Side-chain replacements in a minibinder against a Burkholderiales transglycosylase

The target was transglycosylase SLT domain-containing protein 7 from Burkholderiales, possibly a single domain of it. Its site was a surface of helices and adjoining loops, mixing aromatic, polar and positively charged side chains.

Target sequence: MNLRNTLGALSLLGAISLPASVLATPESGAPSAPVNSLKNIELPKRIPANCLDNAANRYKVPAMALLAILKTESGGRTGIVATNKNGSKDIGPAQLNTNSWAKYMVEKHNIPISSLRDNMCQALMAQAYALRWEWNTCITKRKKTDIWCAIAYYHSPTPKFQRIYVEKVWKHYNEIIRKGKF

Starting minibinder, 93 residues: DKLFEKIIKDVKEYKKYVKKLSKLSPKSKKYKKLLKKREKVLKRIFQTALKIAEKYEVDFVKLTADLQDILTTDLNEKQLKELLKNVKEAFEN

A model of the two together, with the target as the first chain:
């Protein structure tokens, strides 16, 4: 409570993003950080802009990173479940796994699986939490402070799958920016 | 306590590197060297934050989100001191 109230005014200041950060390509070294603003981006009704902004601001992750991941994972569809070979499931718009982040959200935060599956705003909040956790791990254990490290580990600890995933997220991000819509 | 004093000191050091880096070309050797030093300080800050989160039983993710906001916000020295005082008071209560 007190930390949130004390830092509430700083949340607005923390939305300041680096200019021109979207110009780099994956092949020119580390990609530029996704912009922190949904300005001029049309979203479908199933992705409420206030929910996306709230999640990004709560956990201090770029809103466009959340959006690009969301497109890559599900195209923003709710209610979906994918079954993995090991019997675990990827749940909802954020595709949170029942052996990892979905389990964590249930056990630590008392968030029902049905919310992660069906509620876009809850799924976005859980996605932002997970992305912040991965970013913290990049910083503390890998000396990598860029959000793309976090995006890679959001998907997999395996370098091959990380490279494939980052390329997909980067392509979706650039497509959204180019078209001005999800 | 000692953890809070350490993180305050490191946040101030991080901000000093941010200022020095803003005056240098990103392509220069000095920029690259100072950037590595800034990143080492950032690692220390987040490692100290983990210890604080464990000691005070607060959510590490939420704590580091607040720290990230402080680290990326362009605050003058007076604003930074007031913010860090408020963070310290919140942890001690």
């Amino acid at each position: 409570m007190n930390l949130r109230n004390t830092l509430g005014a700083l949340s607005l200041l923390g939305a300041i993003s680096l200019p021109a950060s979207v110009l780099a390509t994956p092949e020119s070294g580390a990609p530029s950080a996704p912009v922190n603003s949904l300005k001029n981006i049309e979203l479908p009704k199933r992705i409420p802009a206030n929910c996306l902004d709230n999640a990004a601001n709560r956990y201090k992750v770029p809103a466009m990173a959340l959006l690009a991941i969301l497109k890559t994972e599900s195209g923003g569809r709710t209610g979906i479940v994918a079954t993995n070979k090991n019997g675990s499931k990827d749940i909802g718009p954020a595709q949170l796994n029942t052996n990892s982040w979905a389990k964590y959200m249930v056990e630590k935060h008392n968030i029902p699986i049905s919310s992660l599956r069906d509620n876009m705003c809850q799924a976005l909040m859980a996605q932002a939490y997970a992305l912040r956790w991965e970013w913290n791990t990049c910083i503390t254990k890998r000396k990598k402070t860029d959000i793309w490290c976090a995006i890679a580990y959001y998907h997999s600890p395996t370098p091959k799958f990380q490279r494939i995933y980052v390329e997909k997220v980067w392509k979706h991000y650039n497509e959204i920016i180019r078209k001005g819509k999800f | 306590d000692k953890l809070f004093e350490k993180i305050i000191k490191d946040v101030k050091e991080y901000k000093k590197y941010v200022k020095k880096l803003s005056k240098l070309s990103p392509k220069s050797k000095k920029y690259k060297k100072l950037l590595k030093k800034r990143e080492k300080v950032l690692k220390r800050i987040f490692q100290t934050a983990l210890k604080i989160a464990e000691k005070y039983e607060v959510d590490f993710v939420k704590l580091t989100a607040d720290l990230q906001d402080i680290l990326t916000t362009d605050l003058n020295e007076k604003q930074l001191k007031e913010l860090l005082k408020n963070v310290k008071e919140a942890f001690e209560n």

All structures and binding effects described here were computed, and none was measured in an experiment.

In the starting model, the binder's second helix lay against target Asn136, Ile139 and Thr140 and the loop bearing Lys143 and Thr145. Its third helix met target Arg58, Tyr59, Lys60, Tyr129, Arg132, Trp133 and Asn136. Each mutant was made from, and compared with, the best design so far, called the working design.

The first mutant changed lysine 43 to leucine and aspartate 59 to leucine, and the predicted verdict was a large loss. Binder Lys43, in the second helix, had touched target Thr140 and the like-charged Lys143, while Asp59, in a binder loop, had hydrogen-bonded to target Tyr129. Leucine cannot make that bond, but the mutant could not be placed reliably, and neither replacement could be blamed alone.

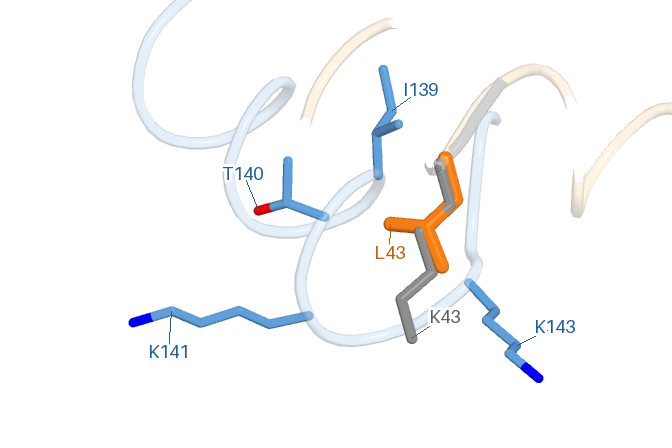
Lysine 43 to leucine, laid onto the earlier pose, with the old side chain gray, the new one orange and target Ile139, Thr140, Lys141 and Lys143 blue. The close-ups each come from a single predicted structure, whose polar contacts are dashed; a bond that most other predictions lack is treated as absent in the text.

Changing valine 61 to proline and glutamine 68 to asparagine gave a probable impairment in the model. In the third helix, binder Val61 had nestled among target Tyr59, Tyr129, Arg132 and Trp133, and binder Gln68 had rested on target Lys60. No dependable pose emerged. Proline may have distorted the helix, or the shorter asparagine may have fallen out of reach.

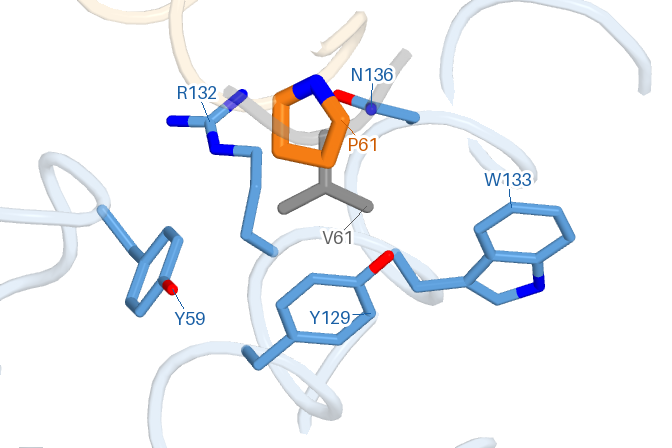
Valine 61 to proline, laid onto the earlier pose, with target Tyr59, Tyr129, Arg132 and Trp133.

With valine 61 to methionine and alanine 65 to methionine, predicted binding trailed that of the working design. Both original side chains were compact and lay against target Tyr59. Two long methionines may have crowded this face of the third helix, although the mutant's placement was too uncertain to tell.

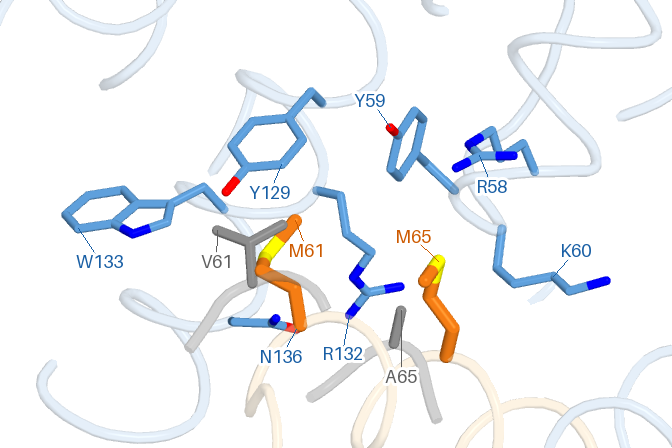
Valine 61 and alanine 65 to methionine, near target Tyr59, Tyr129, Arg132 and Trp133.

The computed affinity conferred by phenylalanine 46 to leucine and alanine 65 to glutamate fell far below that of the working design. Binder Phe46, in the second helix, had covered target Asn136 and Ile139. Losing its ring, putting a charge where alanine had met target Tyr59, or both could have been responsible; the model settled on no trustworthy arrangement.

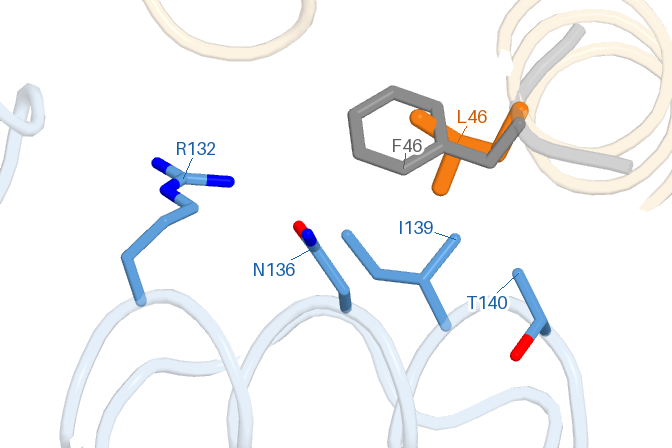
Phenylalanine 46 to leucine, laid onto the earlier pose, with target Arg132, Asn136, Ile139 and Thr140.

Where phenylalanine 46 was changed to tyrosine, predicted affinity climbed sharply. The pose shifted, and the ring kept its contacts with target Asn136 and Ile139 while gaining a hydrogen bond to target Arg132. Tyrosine differs only by a hydroxyl, so it plausibly added a polar anchor without sacrificing packing. This mutant became the working design.

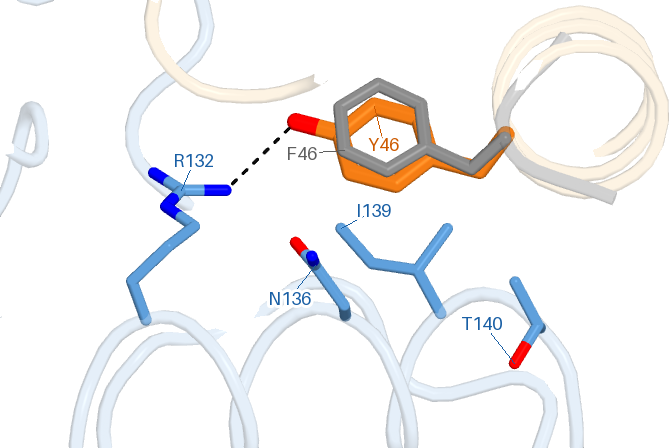
Phenylalanine 46 to tyrosine, with the old binder laid onto the new pose, beside target Arg132, Asn136 and Ile139.

Next came tyrosine 46 to histidine, and the computed verdict was a loss. Histidine lay against target Asn136, Ile139 and Thr140 but made no bond to Arg132. The binder also moved, and its Gln47 lost a hydrogen bond to the backbone of target Thr140. The smaller ring probably lacked the reach, and tyrosine stayed.

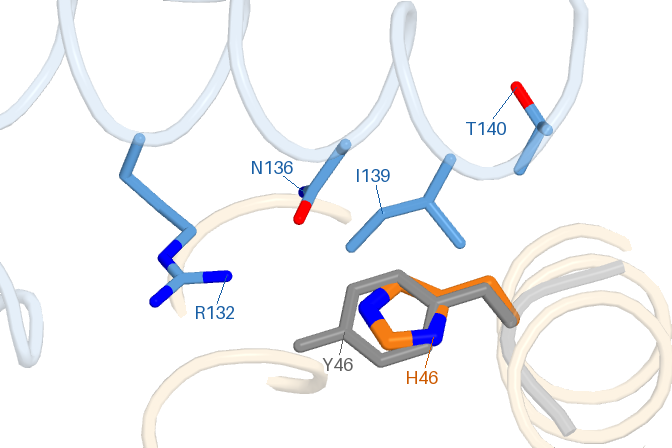
Tyrosine 46 to histidine, with target Arg132, Asn136, Ile139 and Thr140.

Phenylalanine 60 to isoleucine was modelled as a probable impairment. Binder Phe60, in the third helix, had leaned on target Asn136, which isoleucine only grazed. The pose shifted, and the bond from binder Gln47 to target Thr140 again disappeared, suggesting that the shorter, branched side chain supported this region less well.

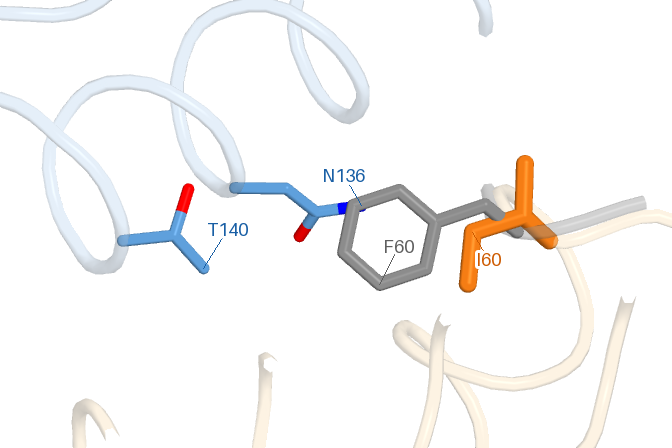
Phenylalanine 60 to isoleucine, beside target Asn136 and Thr140.

Predicted binding by the tyrosine 14 to phenylalanine mutant fell short of the working design's. Binder Tyr14, in the first helix, had merely brushed target Val22, and phenylalanine made no lasting contact. In the shifted pose, binder Gln68 even gained a hydrogen bond to target Arg132, so the contacts did not explain the loss.

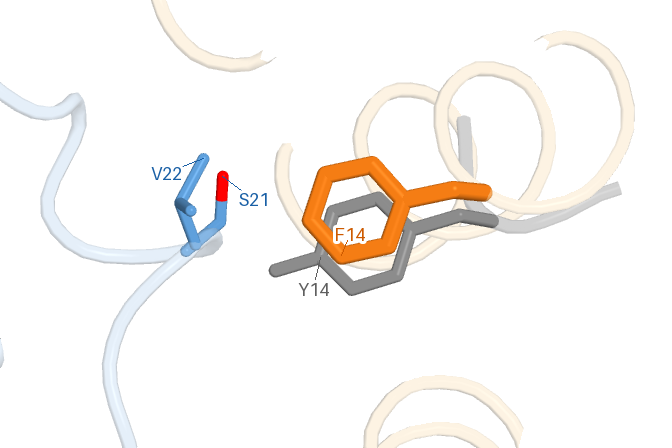
Tyrosine 14 to phenylalanine, with target Ser21 and Val22.

The expected affinity conferred by lysine 43 to isoleucine far exceeded that of the working design. By this stage the lysine only skimmed target Ile139, Thr140 and Lys143. Isoleucine, in an altered pose, settled against target Lys143 and Thr145. It likely removed repulsion between positive charges while offering a nonpolar surface to the target lysine's carbon chain. The earlier leucine might have done likewise, but its effect could not be separated from the loss of binder Asp59. Isoleucine was carried forward.

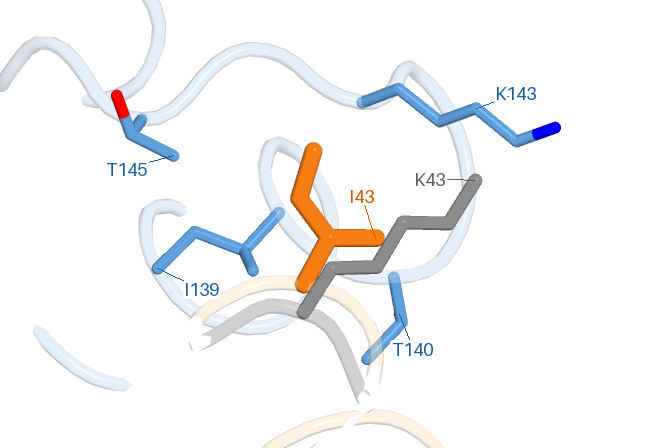
Lysine 43 to isoleucine, with target Ile139, Thr140, Lys143 and Thr145.

Where lysine 62 to aspartate and leucine 75 to lysine were combined, modelled affinity rose. Binder Lys62, in the third helix, had made only glancing contact with target Arg58, Tyr59 and His109. With a shift in pose, aspartate formed a salt bridge to that arginine. In a binder loop, Leu75 had scarcely reached target Leu13, and its replacement found no steady partner. The charge reversal was a plausible cause but was never tested alone, and both replacements entered the working design.

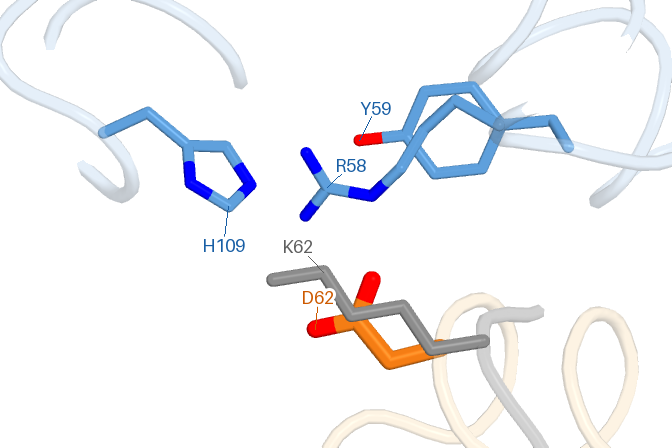
Lysine 62 to aspartate, with target Arg58, Tyr59 and His109.

For phenylalanine 60 to glutamate, the predicted verdict was neutral. Contact with target Asn136 gave way to a salt bridge with target Arg4 and packing against target Trp133, while binder Leu50 came to rest on target Thr140. These gains may have offset the missing ring in a way isoleucine had not. Phenylalanine was retained.

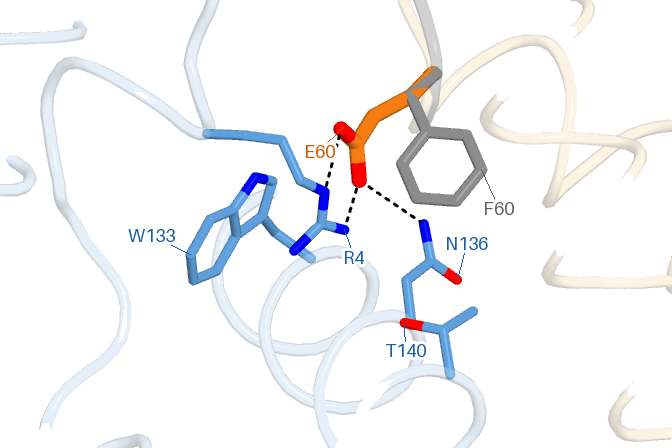
Phenylalanine 60 to glutamate, with target Arg4, Trp133, Asn136 and Thr140.

Tyrosine 46 to tryptophan was computed to be a probable wash. Tryptophan covered target Asn136, Ile139 and Thr140, and hydrogen-bonded to Asn136 instead of Arg132. Binder Gln68 took up a bond to that arginine, and binder Phe60 reached target Thr140. Another large ring able to hydrogen-bond apparently served about as well, and tyrosine remained.

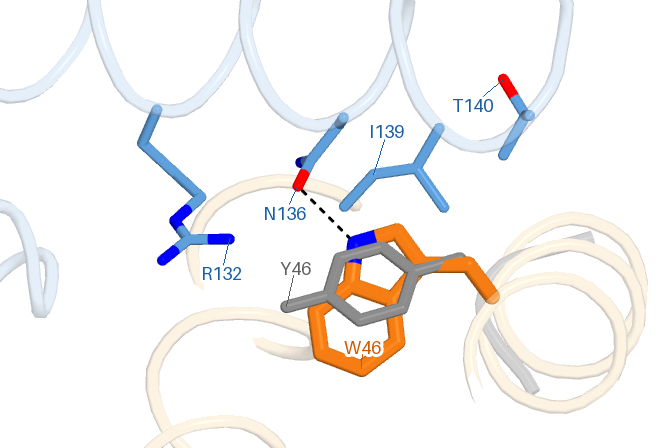
Tyrosine 46 to tryptophan, with target Arg132, Asn136, Ile139 and Thr140.

Predicted binding by the threonine 64 to glutamate mutant lagged far behind that of the working design. Binder Thr64, in the third helix, had both touched and hydrogen-bonded to target Asn136. Glutamate kept contact but lost the bond, and the pose moved. A long, charged side chain probably fitted poorly where a short one had held a hydroxyl beside the target's amide.

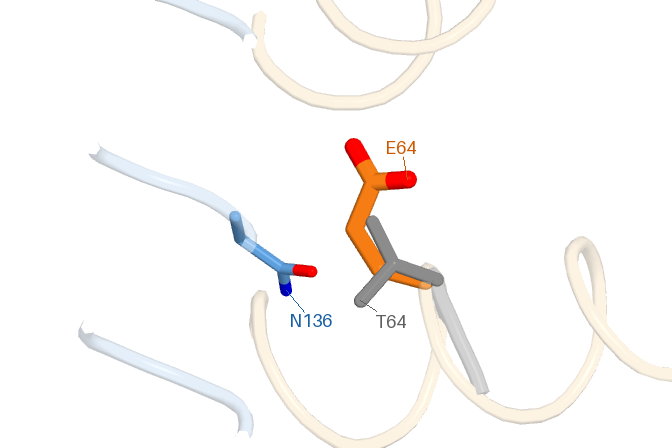
Threonine 64 to glutamate, with the old binder laid onto the new pose, beside target Asn136.

The modelled affinity conferred by aspartate 62 to tyrosine roughly equalled that of the working design. As the pose shifted, the salt bridge to target Arg58 was exchanged for packing against target Tyr59 and Tyr129 and a hydrogen bond to target His109. The position thus seemed to accept either chemistry. Aspartate was kept.

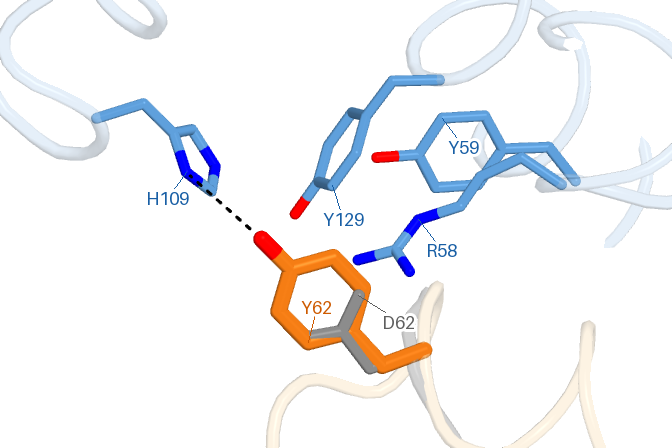
Aspartate 62 to tyrosine, with target Arg58, Tyr59, His109 and Tyr129.

Where aspartate 69 was changed to glutamine, predicted affinity was about preserved. Binder Asp69, in the third helix, had formed a salt bridge with target Lys60. Despite a shifted pose, glutamine stayed against that lysine and hydrogen-bonded to it, so a neutral polar partner appeared sufficient. The replacement was not adopted.

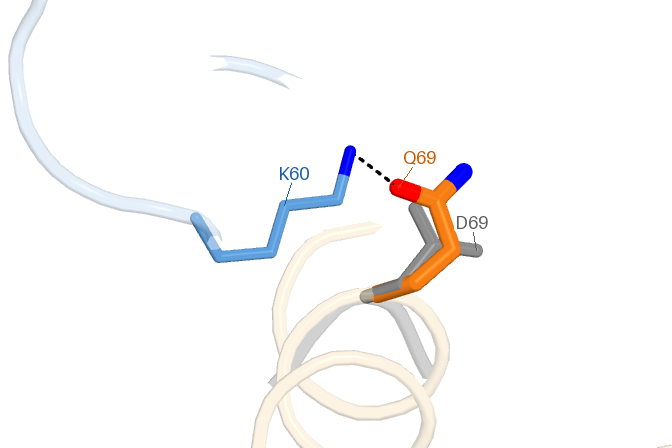
Aspartate 69 to glutamine, with the old binder laid onto the new pose, beside target Lys60.

The best design overall carried lysine 43 to isoleucine, phenylalanine 46 to tyrosine, lysine 62 to aspartate and leucine 75 to lysine. It was predicted to bind far better than the start, with a confidently modelled interface.

Final sequence: DKLFEKIIKDVKEYKKYVKKLSKLSPKSKKYKKLLKKREKVLIRIYQTALKIAEKYEVDFVDLTADLQDILTTDKNEKQLKELLKNVKEAFEN

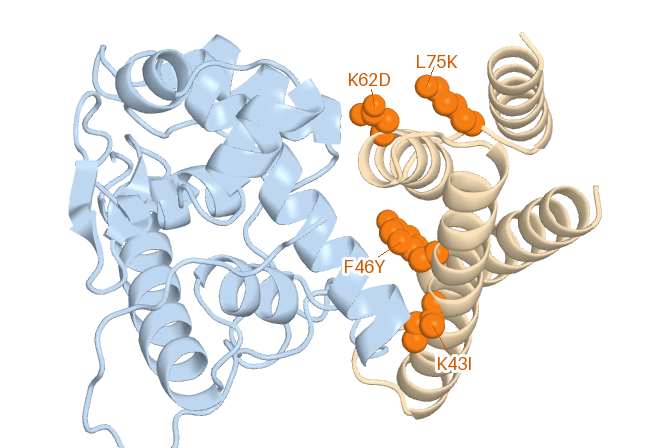
The whole final complex, with the target pale blue, the binder pale orange and side chains that differ from the start as orange spheres.

Against this target, the predictions favored an interface carried by the binder's second and third helices. The clearest preferences were a large, hydrogen-bonding ring at binder position 46, nonpolar isoleucine at 43 beside target Lys143, and threonine at 64 bonded to target Asn136. The binder had more latitude elsewhere: aspartate or tyrosine at 62, aspartate or glutamine at 69, and phenylalanine or glutamate at 60. Keeping binder Asp59 and the compact Val61 and Ala65 also looked favorable, though that evidence came only from paired replacements.

The predictions disfavored binder lysines facing the target's positive charges, more clearly at 43 than at 62. They also argued against histidine at 46, isoleucine at 60, phenylalanine at 14 for reasons the contacts left open, and especially glutamate at 64.